Scientist: Let's put the two sequences down first. What are we looking at?

Colleague: The target is a toxin from Pseudomonadota, possibly just one domain of the full protein. The binder is a nanobody, numbered straight along the chain shown rather than by an antibody scheme.

Target toxin: MRELVKRPRARQDLKDIWRYGFETWGETQADHYLAELDAGMALLREHPALGKARDELRPGYRCLQINEHLVYYLVTPSVIRIVRVLHVRMDPDRHSLSEKNGR

Starting nanobody: QVQLQESGGGSVQAGGSLTLSCAASGYTSGGILAGWFRQAPGKENEGVAAITLGRGVATYADSVKGRFTISRDNAKDTVYLRMNSLKPEDTAIYYCASVVYDRSIGENEVYWGQGTQVTVSS

The two are predicted to dock like this:
Amino acid sequence: MRELVKRPRARQDLKDIWRYGFETWGETQADHYLAELDAGMALLREHPALGKARDELRPGYRCLQINEHLVYYLVTPSVIRIVRVLHVRMDPDRHSLSEKNGR
Amino acid sequence: QVQLQESGGGSVQAGGSLTLSCAASGYTSGGILAGWFRQAPGKENEGVAAITLGRGVATYADSVKGRFTISRDNAKDTVYLRMNSLKPEDTAIYYCASVVYDRSIGENEVYWGQGTQVTVSS
């Protein structure tokens, strides 16, 4: 079974999602929303191909929708690497898969 | 301990319909997420559909989108997979899975059913 690891940016995405949920719905609902995301990621360890292939964005990338968020990830022989967790309405080409910028 | 029991499998002709059920027992706090997976002879295990048990949002493999519907009834701790417009390539053993948070170890645990056979003849 592969280990699940999150990039720093994905960890920040999850914190931001929790904070938004806390401010919008309160602590109990924010915790439940994050629990559902974590459950989806745990299932990826069992079945890495559950998410849709997104090679058109980056070779080898996949995404799994949980509620209103897309979990973007890579699969290697030893790890499931969570790259980003973005709201379904966010443009993945602008923010999702790289922190690259001209500066 | 959480146990999952699938039912509803069987044989059907192409174009037919079946509904699978996955009943859970032994939850202390209920499941968080559930899904259906399948394994056809000579093929790797494939994710079919998943649903969040709180918000009820479903996701599907491209191969079944528009034909299959996953749903849940939290009062009965049961998840369903309604399969319409079945094709011979849908023939497989179907497994349900449920993710449950185990407070004693502070981690999510995935539980699997025993599987139910679906056979679609042309």

Scientist: Where does the nanobody sit on the toxin?

Colleague: Mostly on helical residues of the toxin, from Thr28 to Glu46, with Gln65, Ile66 and Asn67 alongside. In the starting model, the binder's CDR1 residues Ile32 and Leu33 lie against the target's Ala39, and Ile32 also meets Glu36. In CDR2, Thr52 hydrogen-bonds to target Asn67, while the backbones of Gly54 and Arg55 bond to Glu36. CDR3 places Val99 and Val110 on Leu43. Framework residue Asp62 forms a salt bridge with target Lys52.

Scientist: How far can I trust what you say about binding?

Colleague: As far as a model goes. The structures are computed, and every effect on binding is read from a calculated interface score, with no experiment behind it.

Scientist: The starting design is the incumbent, then. In what direction, if any, would p.Leu33Gln + p.Thr52Pro move binding?

Colleague: Downward, by a large predicted margin, so the incumbent stays. Leu33 was resting on target Ala39, and Thr52 was touching Glu36 and Asn67 and hydrogen-bonding to the latter. The model can't place the mutant reliably, so there are no new contacts to read. One inference is that proline, having no hydroxyl, can't replace threonine's bond to Asn67. The pair doesn't show which mutation does the damage.

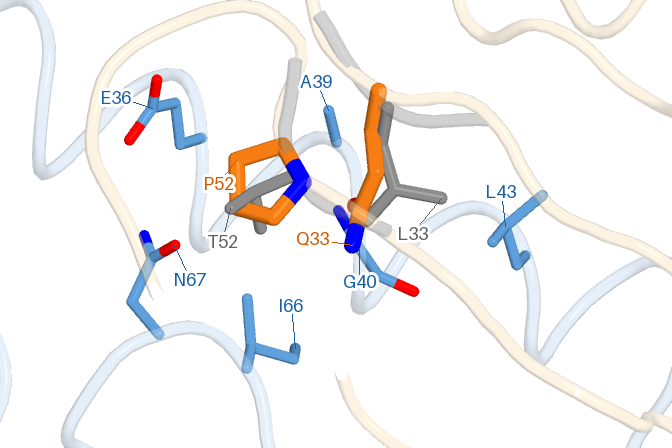
Close-up of p.Leu33Gln + p.Thr52Pro, old side chains gray, new ones orange and target residues blue, including Glu36, Ala39 and Asn67. Here and below, any dashes link polar atoms that lie close in one sampled model; the text goes by what most predictions agree on, which may be fewer bonds.

Scientist: A basic question: what does p.Leu33Tyr + p.Thr52Arg do to affinity for the toxin?

Colleague: It reduces it, again by a large predicted margin, and the incumbent is unchanged. The same two contact points are at stake: Leu33 on Ala39, and Thr52 on Glu36 and Asn67. Once more the model settles on no dependable arrangement. Both new side chains are much larger than the old ones, so crowding is a reasonable inference, but the two effects can't be separated.

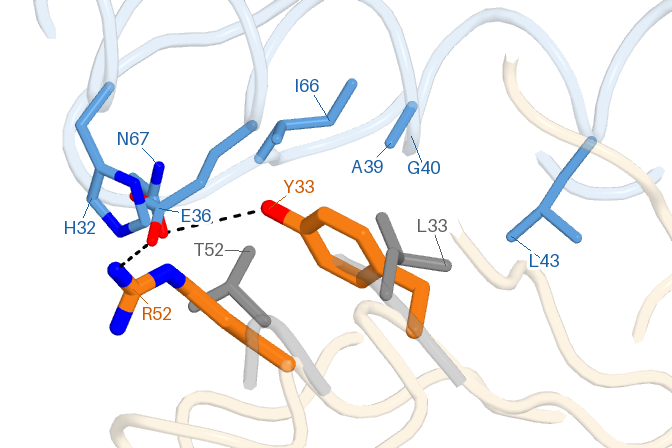
Close-up of p.Leu33Tyr + p.Thr52Arg with target residues including Glu36, Ala39 and Asn67.

Scientist: Would the nanobody bind better or worse after p.Gly54Thr + p.Asn108Val, one mutation in CDR2 and one in CDR3?

Colleague: Worse, according to the prediction, and the incumbent holds. Gly54 offered Glu36 a backbone hydrogen bond; Thr54 bonds to Glu36 through its side chain instead and also lies against it. Asn108 had only marginal contact with Asp38, Ala39 and Ala42, whereas Val108 sits firmly on Ala42. Thr59 even gains a hydrogen bond to the backbone of target Gln65. On contacts alone this looks no poorer, so they don't explain the result.

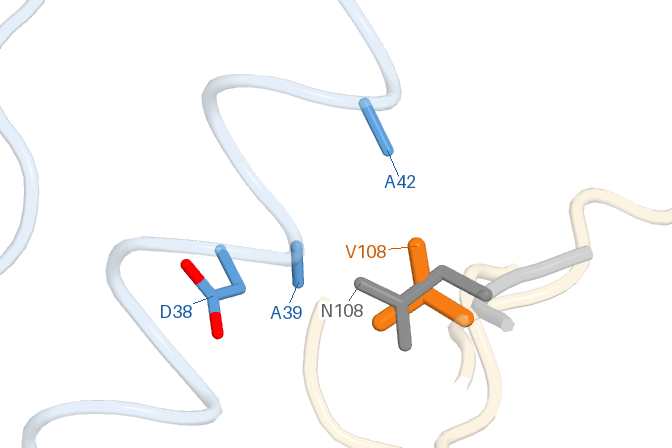
Close-up of p.Asn108Val with target residues Asp38, Ala39 and Ala42.

Scientist: Is p.Ile32Ala + p.Leu33Val, both in CDR1, likely to be harmful to binding?

Colleague: No, it's predicted to be beneficial, and this mutant becomes the incumbent. Ile32 was in contact with Glu36 and Ala39; Ala32 only grazes them. Val33 keeps the contact with Ala39 that Leu33 had. Over in CDR3, the binder's Asn108 now rests on target Ala42. Both mutations trim a nonpolar side chain without making it polar, which may ease the fit, though the model doesn't say which one matters.

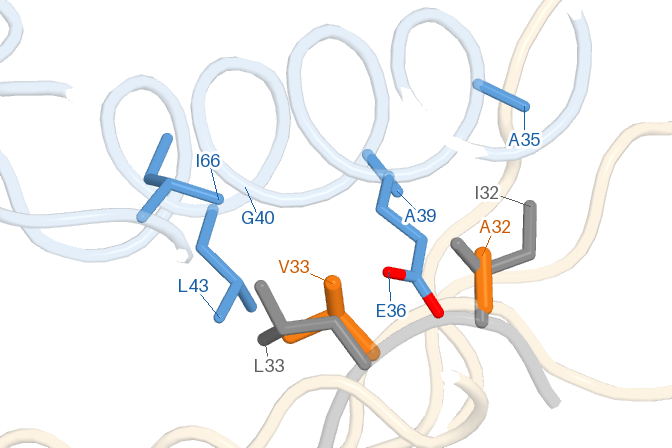
Close-up of p.Ile32Ala + p.Leu33Val with target residues including Glu36, Ala39 and Leu43.

Scientist: From that new incumbent, in what direction would p.Thr52Gln + p.Val99Trp move binding?

Colleague: Downward, and the predicted drop is large. The incumbent remains. Thr52 was holding Asn67 and touching Glu36, while Val99 sat on Ala39 and Leu43. Neither replacement gets a trustworthy position in the model. Both are bulkier than what they replace, so a poor fit is a fair inference, but the blame can't be assigned to one of them.

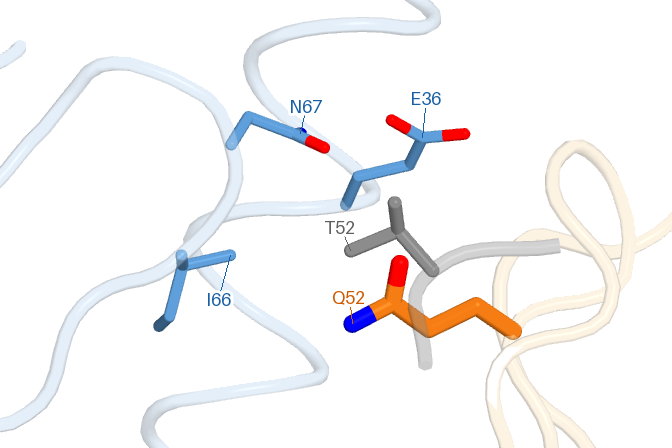
Close-up of p.Thr52Gln with target residues Glu36, Ile66 and Asn67.

Scientist: What does p.Val33Gln, on its own, do to affinity?

Colleague: It reduces it, by a large predicted margin, so Val33 stays in the incumbent. This time a single mutation carries the whole effect. Val33 rested on Ala39. Gln33 leaves it, touches Leu43 and hydrogen-bonds to the backbone of Gly40, while Asn108 loses its hold on Ala42. The likely reason is polarity: an amide beside nonpolar Ala39 and Leu43 seems to cost more than one new hydrogen bond returns.

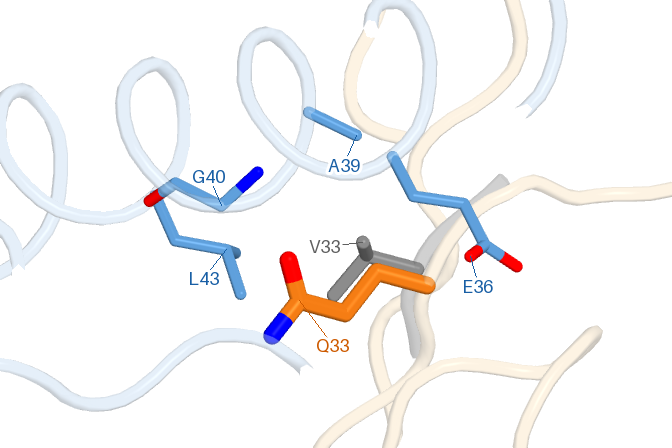
Close-up of p.Val33Gln with target residues Glu36, Ala39, Gly40 and Leu43.

Scientist: Would it bind better or worse after p.Asn108Ser in CDR3?

Colleague: Better, by the model's reckoning, and the mutant takes over as the incumbent. Asn108 was lying on Ala42. Ser108 instead hydrogen-bonds to Asp38 through both its backbone and its side chain, and its side chain also reaches the backbone of Ala39. Nearby, the binder's Tyr101 now contacts Ala35 and Asp38, and Ala32 meets Glu36. A small hydroxyl plausibly suits this spot because it can hydrogen-bond to an acidic residue without taking much room.

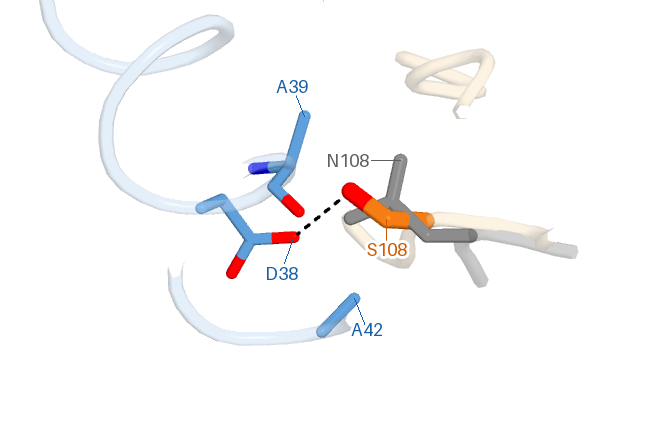
Close-up of p.Asn108Ser with target residues Asp38, Ala39 and Ala42.

Scientist: Is p.Ala32Val likely to be harmful?

Colleague: No, it's likely neutral; the predicted binding is about the same, and the incumbent keeps Ala32. Alanine touches Glu36, and valine touches both Glu36 and Ala35. Binder Arg55 also picks up a salt bridge with target Glu68. Those additions don't translate into a predicted gain, and the contacts don't say why.

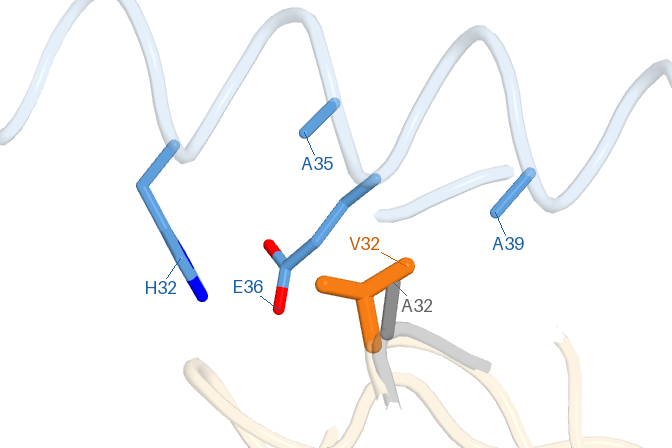
Close-up of p.Ala32Val with target residues His32, Ala35, Glu36 and Ala39.

Scientist: In what direction would p.Gly54Tyr, in CDR2, move binding?

Colleague: Upward, in the prediction, which makes this mutant the incumbent. Gly54 gave only a backbone hydrogen bond to Glu36. Tyr54 keeps that bond and lays its side chain against target His32 and Glu36. The neighboring backbones of Leu53 and Arg55 also bond to Glu36, and Arg55 pairs with Glu68. The simplest inference is that a side chain here covers target surface that glycine leaves bare.

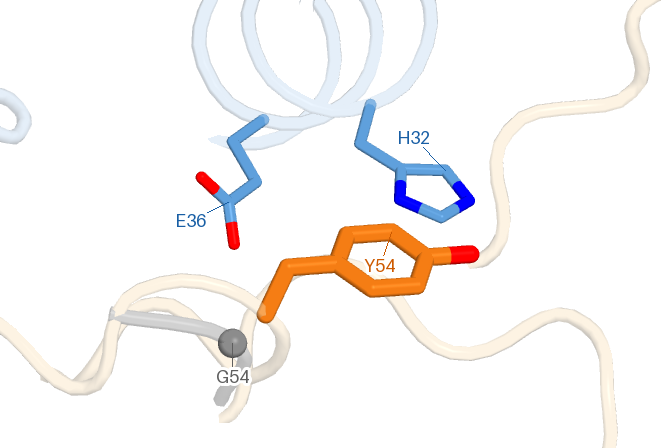
Close-up of p.Gly54Tyr with target residues His32 and Glu36.

Scientist: And p.Gly106Tyr, in CDR3? What does that do to affinity?

Colleague: It leaves it more or less alone, as far as the model can tell, so the incumbent doesn't change. Gly106 was only just within reach of Asp38, and Tyr106 makes no lasting contact with the toxin. A large side chain that finds nothing to touch would be expected to change little.

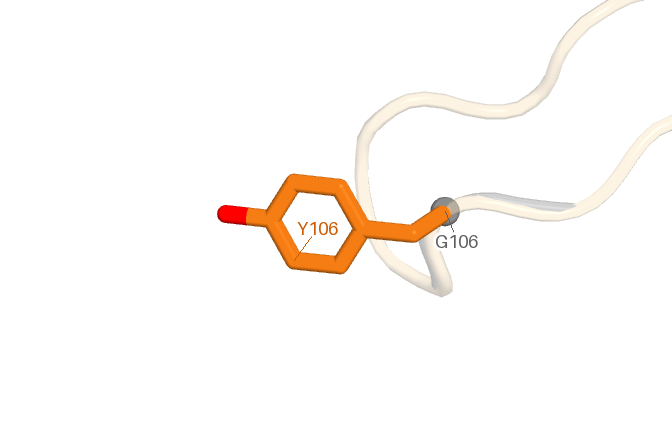
Close-up of p.Gly106Tyr, with no target residue close enough to be drawn.

Scientist: Would the nanobody bind better or worse after p.Ser108Glu?

Colleague: Worse, apparently, so the incumbent keeps Ser108. The serine's side chain was hydrogen-bonded to Asp38 and to the backbone of Ala39. Glu108 gives up both bonds and sits against Asp38 and Ala42, bringing one negative charge up to another. Tyr101 loses Ala35 and Asp38, and Tyr54 loses its contact with Glu36; a new bond from Thr59 to the backbone of Gln65 doesn't make up for it. Charge repulsion is the natural inference.

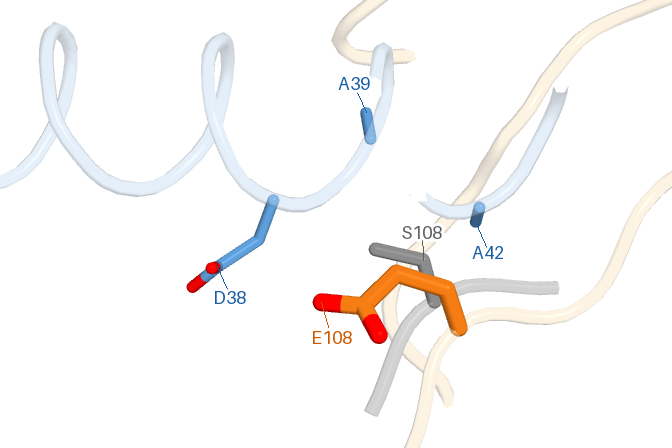
Close-up of p.Ser108Glu with target residues Asp38, Ala39 and Ala42.

Scientist: Is p.Thr52Tyr + p.Val99Ala likely to be harmful?

Colleague: Yes, likely very harmful in the prediction, and the incumbent stands. Thr52 held Asn67 by contact and hydrogen bond. Tyr52 loses Asn67 altogether and lies on Glu36 and Ile66. Ala99 keeps Ala39 but no longer reaches Leu43, as Val99 did. Val57 also drops its contact with Asn67, and Val33 its contact with Glu36, though Ser108 now touches Ala39. The lost grip on Asn67 may matter, but the shortened residue 99 could contribute too.

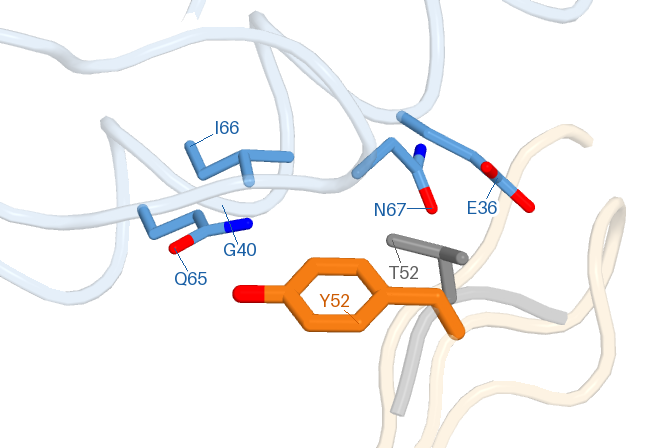
Close-up of p.Thr52Tyr with target residues Glu36, Gly40, Gln65, Ile66 and Asn67.

Scientist: Next, p.Val33Leu + p.Leu53Met + p.Arg55Phe. In what direction does that move binding?

Colleague: Upward, the model predicts, and this becomes the incumbent. Position 33 returns to the leucine of the starting design, now only skimming Glu36, Ala39 and their neighbors. Met53 keeps the backbone bond to Glu36. Arg55 touched Tyr33 and Asn67 and paired with Glu68; Phe55 gives up that salt bridge but spreads over Gln29, His32, Tyr33 and Asn67, with its backbone still bonded to Glu36. Trp112 gains a hydrogen bond to Glu46, while Ser108 loses its bond to the backbone of Ala39. Broad aromatic contact may outweigh the lost charge pair, but three mutations arrive together.

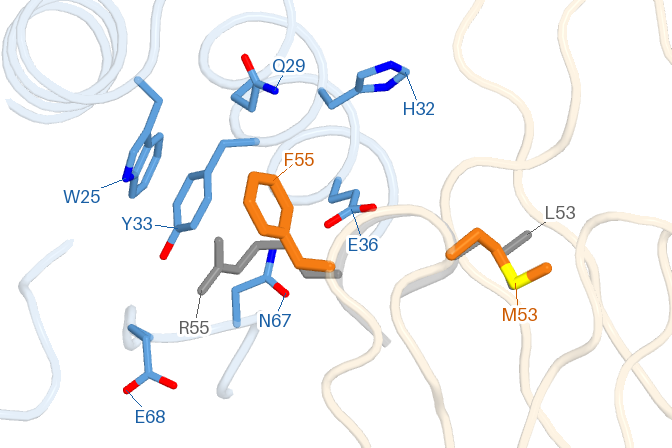
Close-up of p.Leu53Met + p.Arg55Phe with target residues including Gln29, His32, Tyr33, Glu36 and Asn67.

Scientist: Then take one of them back: what does p.Met53Leu do to affinity?

Colleague: It leaves it about where it was, on the prediction, so the incumbent keeps Met53. Either residue bonds to Glu36 through its backbone, which would explain why the side chain matters little. Trp112 loses its contact with Glu46, with no visible penalty. So the previous gain doesn't appear to depend on methionine, though residues 33 and 55 remain unseparated.

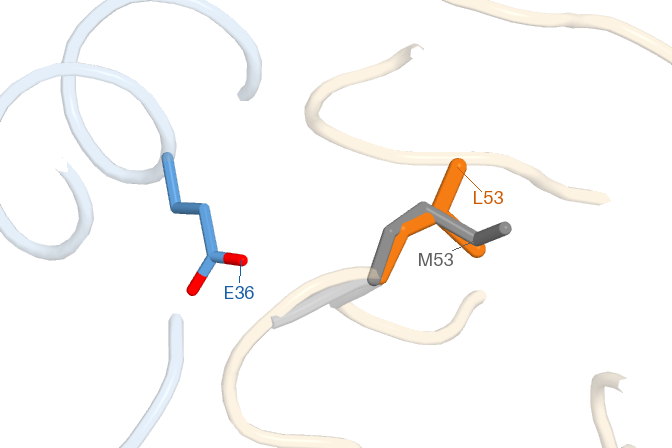
Close-up of p.Met53Leu with target residue Glu36.

Scientist: Would it bind better or worse after p.Tyr54Asn?

Colleague: Neither; it should be similar, according to the model, and the incumbent retains Tyr54. Tyrosine hydrogen-bonds to Gln29, lies on Gln29 and His32, and bonds to Glu36 through its backbone. Asparagine keeps both hydrogen bonds and the His32 contact, losing only the packing against Gln29. That preserved set probably accounts for the tie.

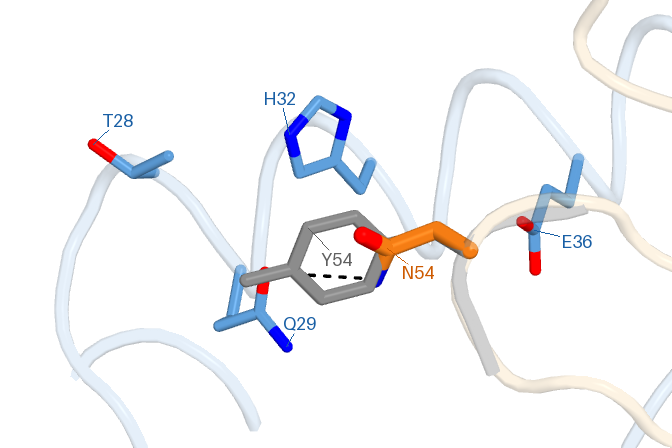
Close-up of p.Tyr54Asn with target residues Thr28, Gln29, His32 and Glu36.

Scientist: Is p.Glu107Asp, in CDR3, likely to be harmful?

Colleague: No, likely neutral in the prediction, and the incumbent is unchanged. Glu107 hardly meets Asp38. Asp107 brings its negative charge near that same residue, which ought to be unfavorable, yet the predicted cost is negligible. Both side chains are acidic, so the change in character is small.

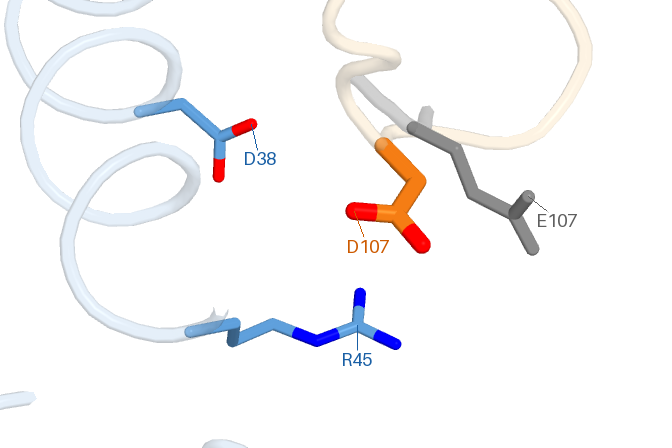
Close-up of p.Glu107Asp with target residues Asp38 and Arg45.

Scientist: In what direction would p.Tyr54Phe move binding?

Colleague: In no particular direction; it's predicted to stay put, and so does the incumbent. Phe54 still covers Gln29 and His32 and keeps the backbone bond to Glu36. What disappears is the side-chain hydrogen bond to Gln29. The inference is that this bond adds little while the ring's contacts remain.

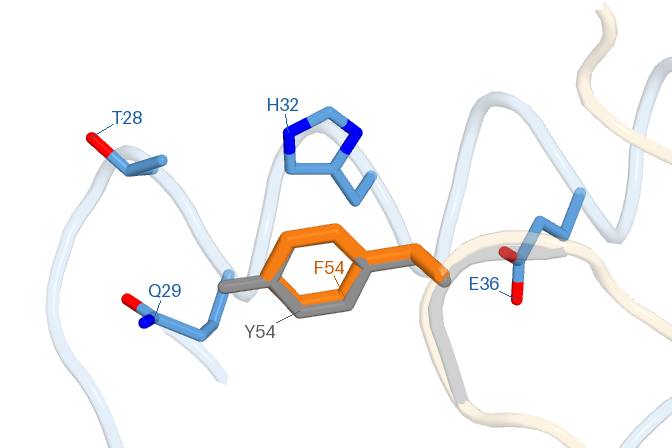
Close-up of p.Tyr54Phe with target residues Thr28, Gln29, His32 and Glu36.

Scientist: What does p.Tyr54Leu + p.Tyr101Phe + p.Glu107Asp do to affinity?

Colleague: It reduces it, the model suggests, and the incumbent survives. Leu54 keeps His32 and the backbone bond to Glu36 but loses Gln29 entirely. Phe101 touches Ala35 and Asp38 just as Tyr101 did, and Asp107 again sits near Asp38. Phe55 also lets go of Gln29, and Trp112 loses Glu46. Since p.Glu107Asp is neutral alone, suspicion shifts to the other two or to the combination, without settling which.

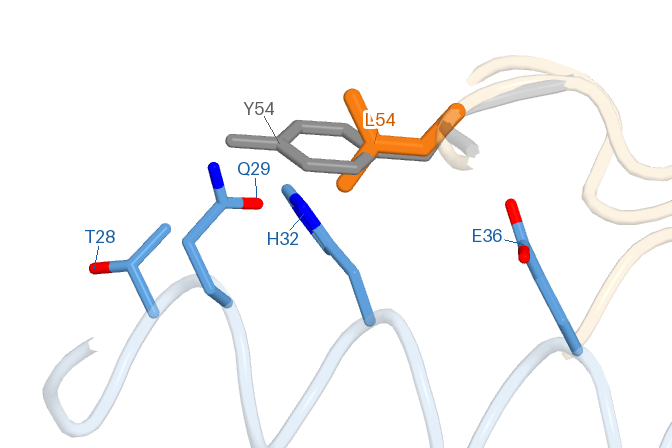
Close-up of p.Tyr54Leu with target residues Thr28, Gln29, His32 and Glu36.

Scientist: So which design finishes on top?

Colleague: The mutant that brought in Phe55, with Ala32, Met53, Tyr54 and Ser108 also differing from the start. Its predicted binding is far better than the starting design's, and its modelled interface is confident.

Final nanobody: QVQLQESGGGSVQAGGSLTLSCAASGYTSGGALAGWFRQAPGKENEGVAAITMYFGVATYADSVKGRFTISRDNAKDTVYLRMNSLKPEDTAIYYCASVVYDRSIGESEVYWGQGTQVTVSS

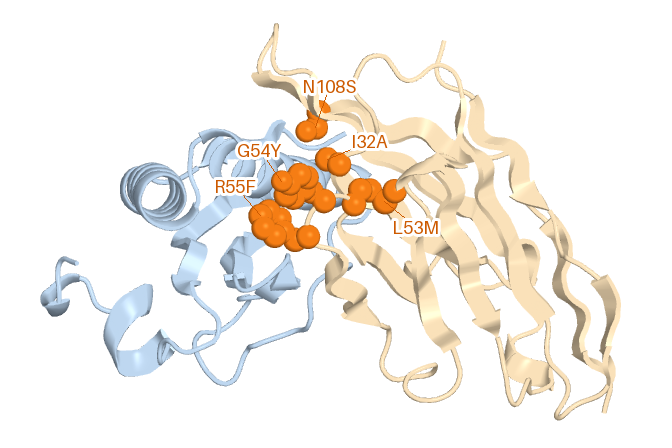
The whole final complex, target pale blue and binder pale orange, with the side chains that differ from the start as orange spheres.

Scientist: What does this toxin want from a binder, then?

Colleague: The predictions favor a CDR2 that works hard around Glu36, Gln29, His32 and Asn67. At position 52, keep threonine, small and able to hydrogen-bond to Asn67: proline, arginine, glutamine and tyrosine all come with large predicted losses, though always alongside a second mutation. At 53, leucine and methionine are interchangeable, since the contact is through the backbone. At 54, a side chain that reaches His32 is favored over glycine; tyrosine, phenylalanine and asparagine score alike, while leucine and threonine appear only in losing combinations. At 55, phenylalanine's broad contact looks favorable, but its share of the gain isn't isolated.

Scientist: And the other loops?

Colleague: In CDR1, position 33 favors a nonpolar side chain of modest size, valine or leucine. Glutamine is strongly disfavored there, and tyrosine falls only in a losing pair. Position 32 tolerates alanine or valine equally. In CDR3, position 108 wants something small that can hydrogen-bond to Asp38, as serine does, and not another acid. Valine at 99 is worth keeping for Ala39 and Leu43, although its replacements were never tried alone. Position 106 makes no useful contact, so filling it gains nothing.

Scientist: What about the framework?

Colleague: It's untested, so the advice is cautious: preserve Phe37 on Leu43, His47 and Leu50, the Asp62 salt bridge with Lys52, and Trp112 beside Glu46. Above all, avoid polar groups against the Ala39 and Leu43 patch, bulk at position 52, and negative charge at position 108.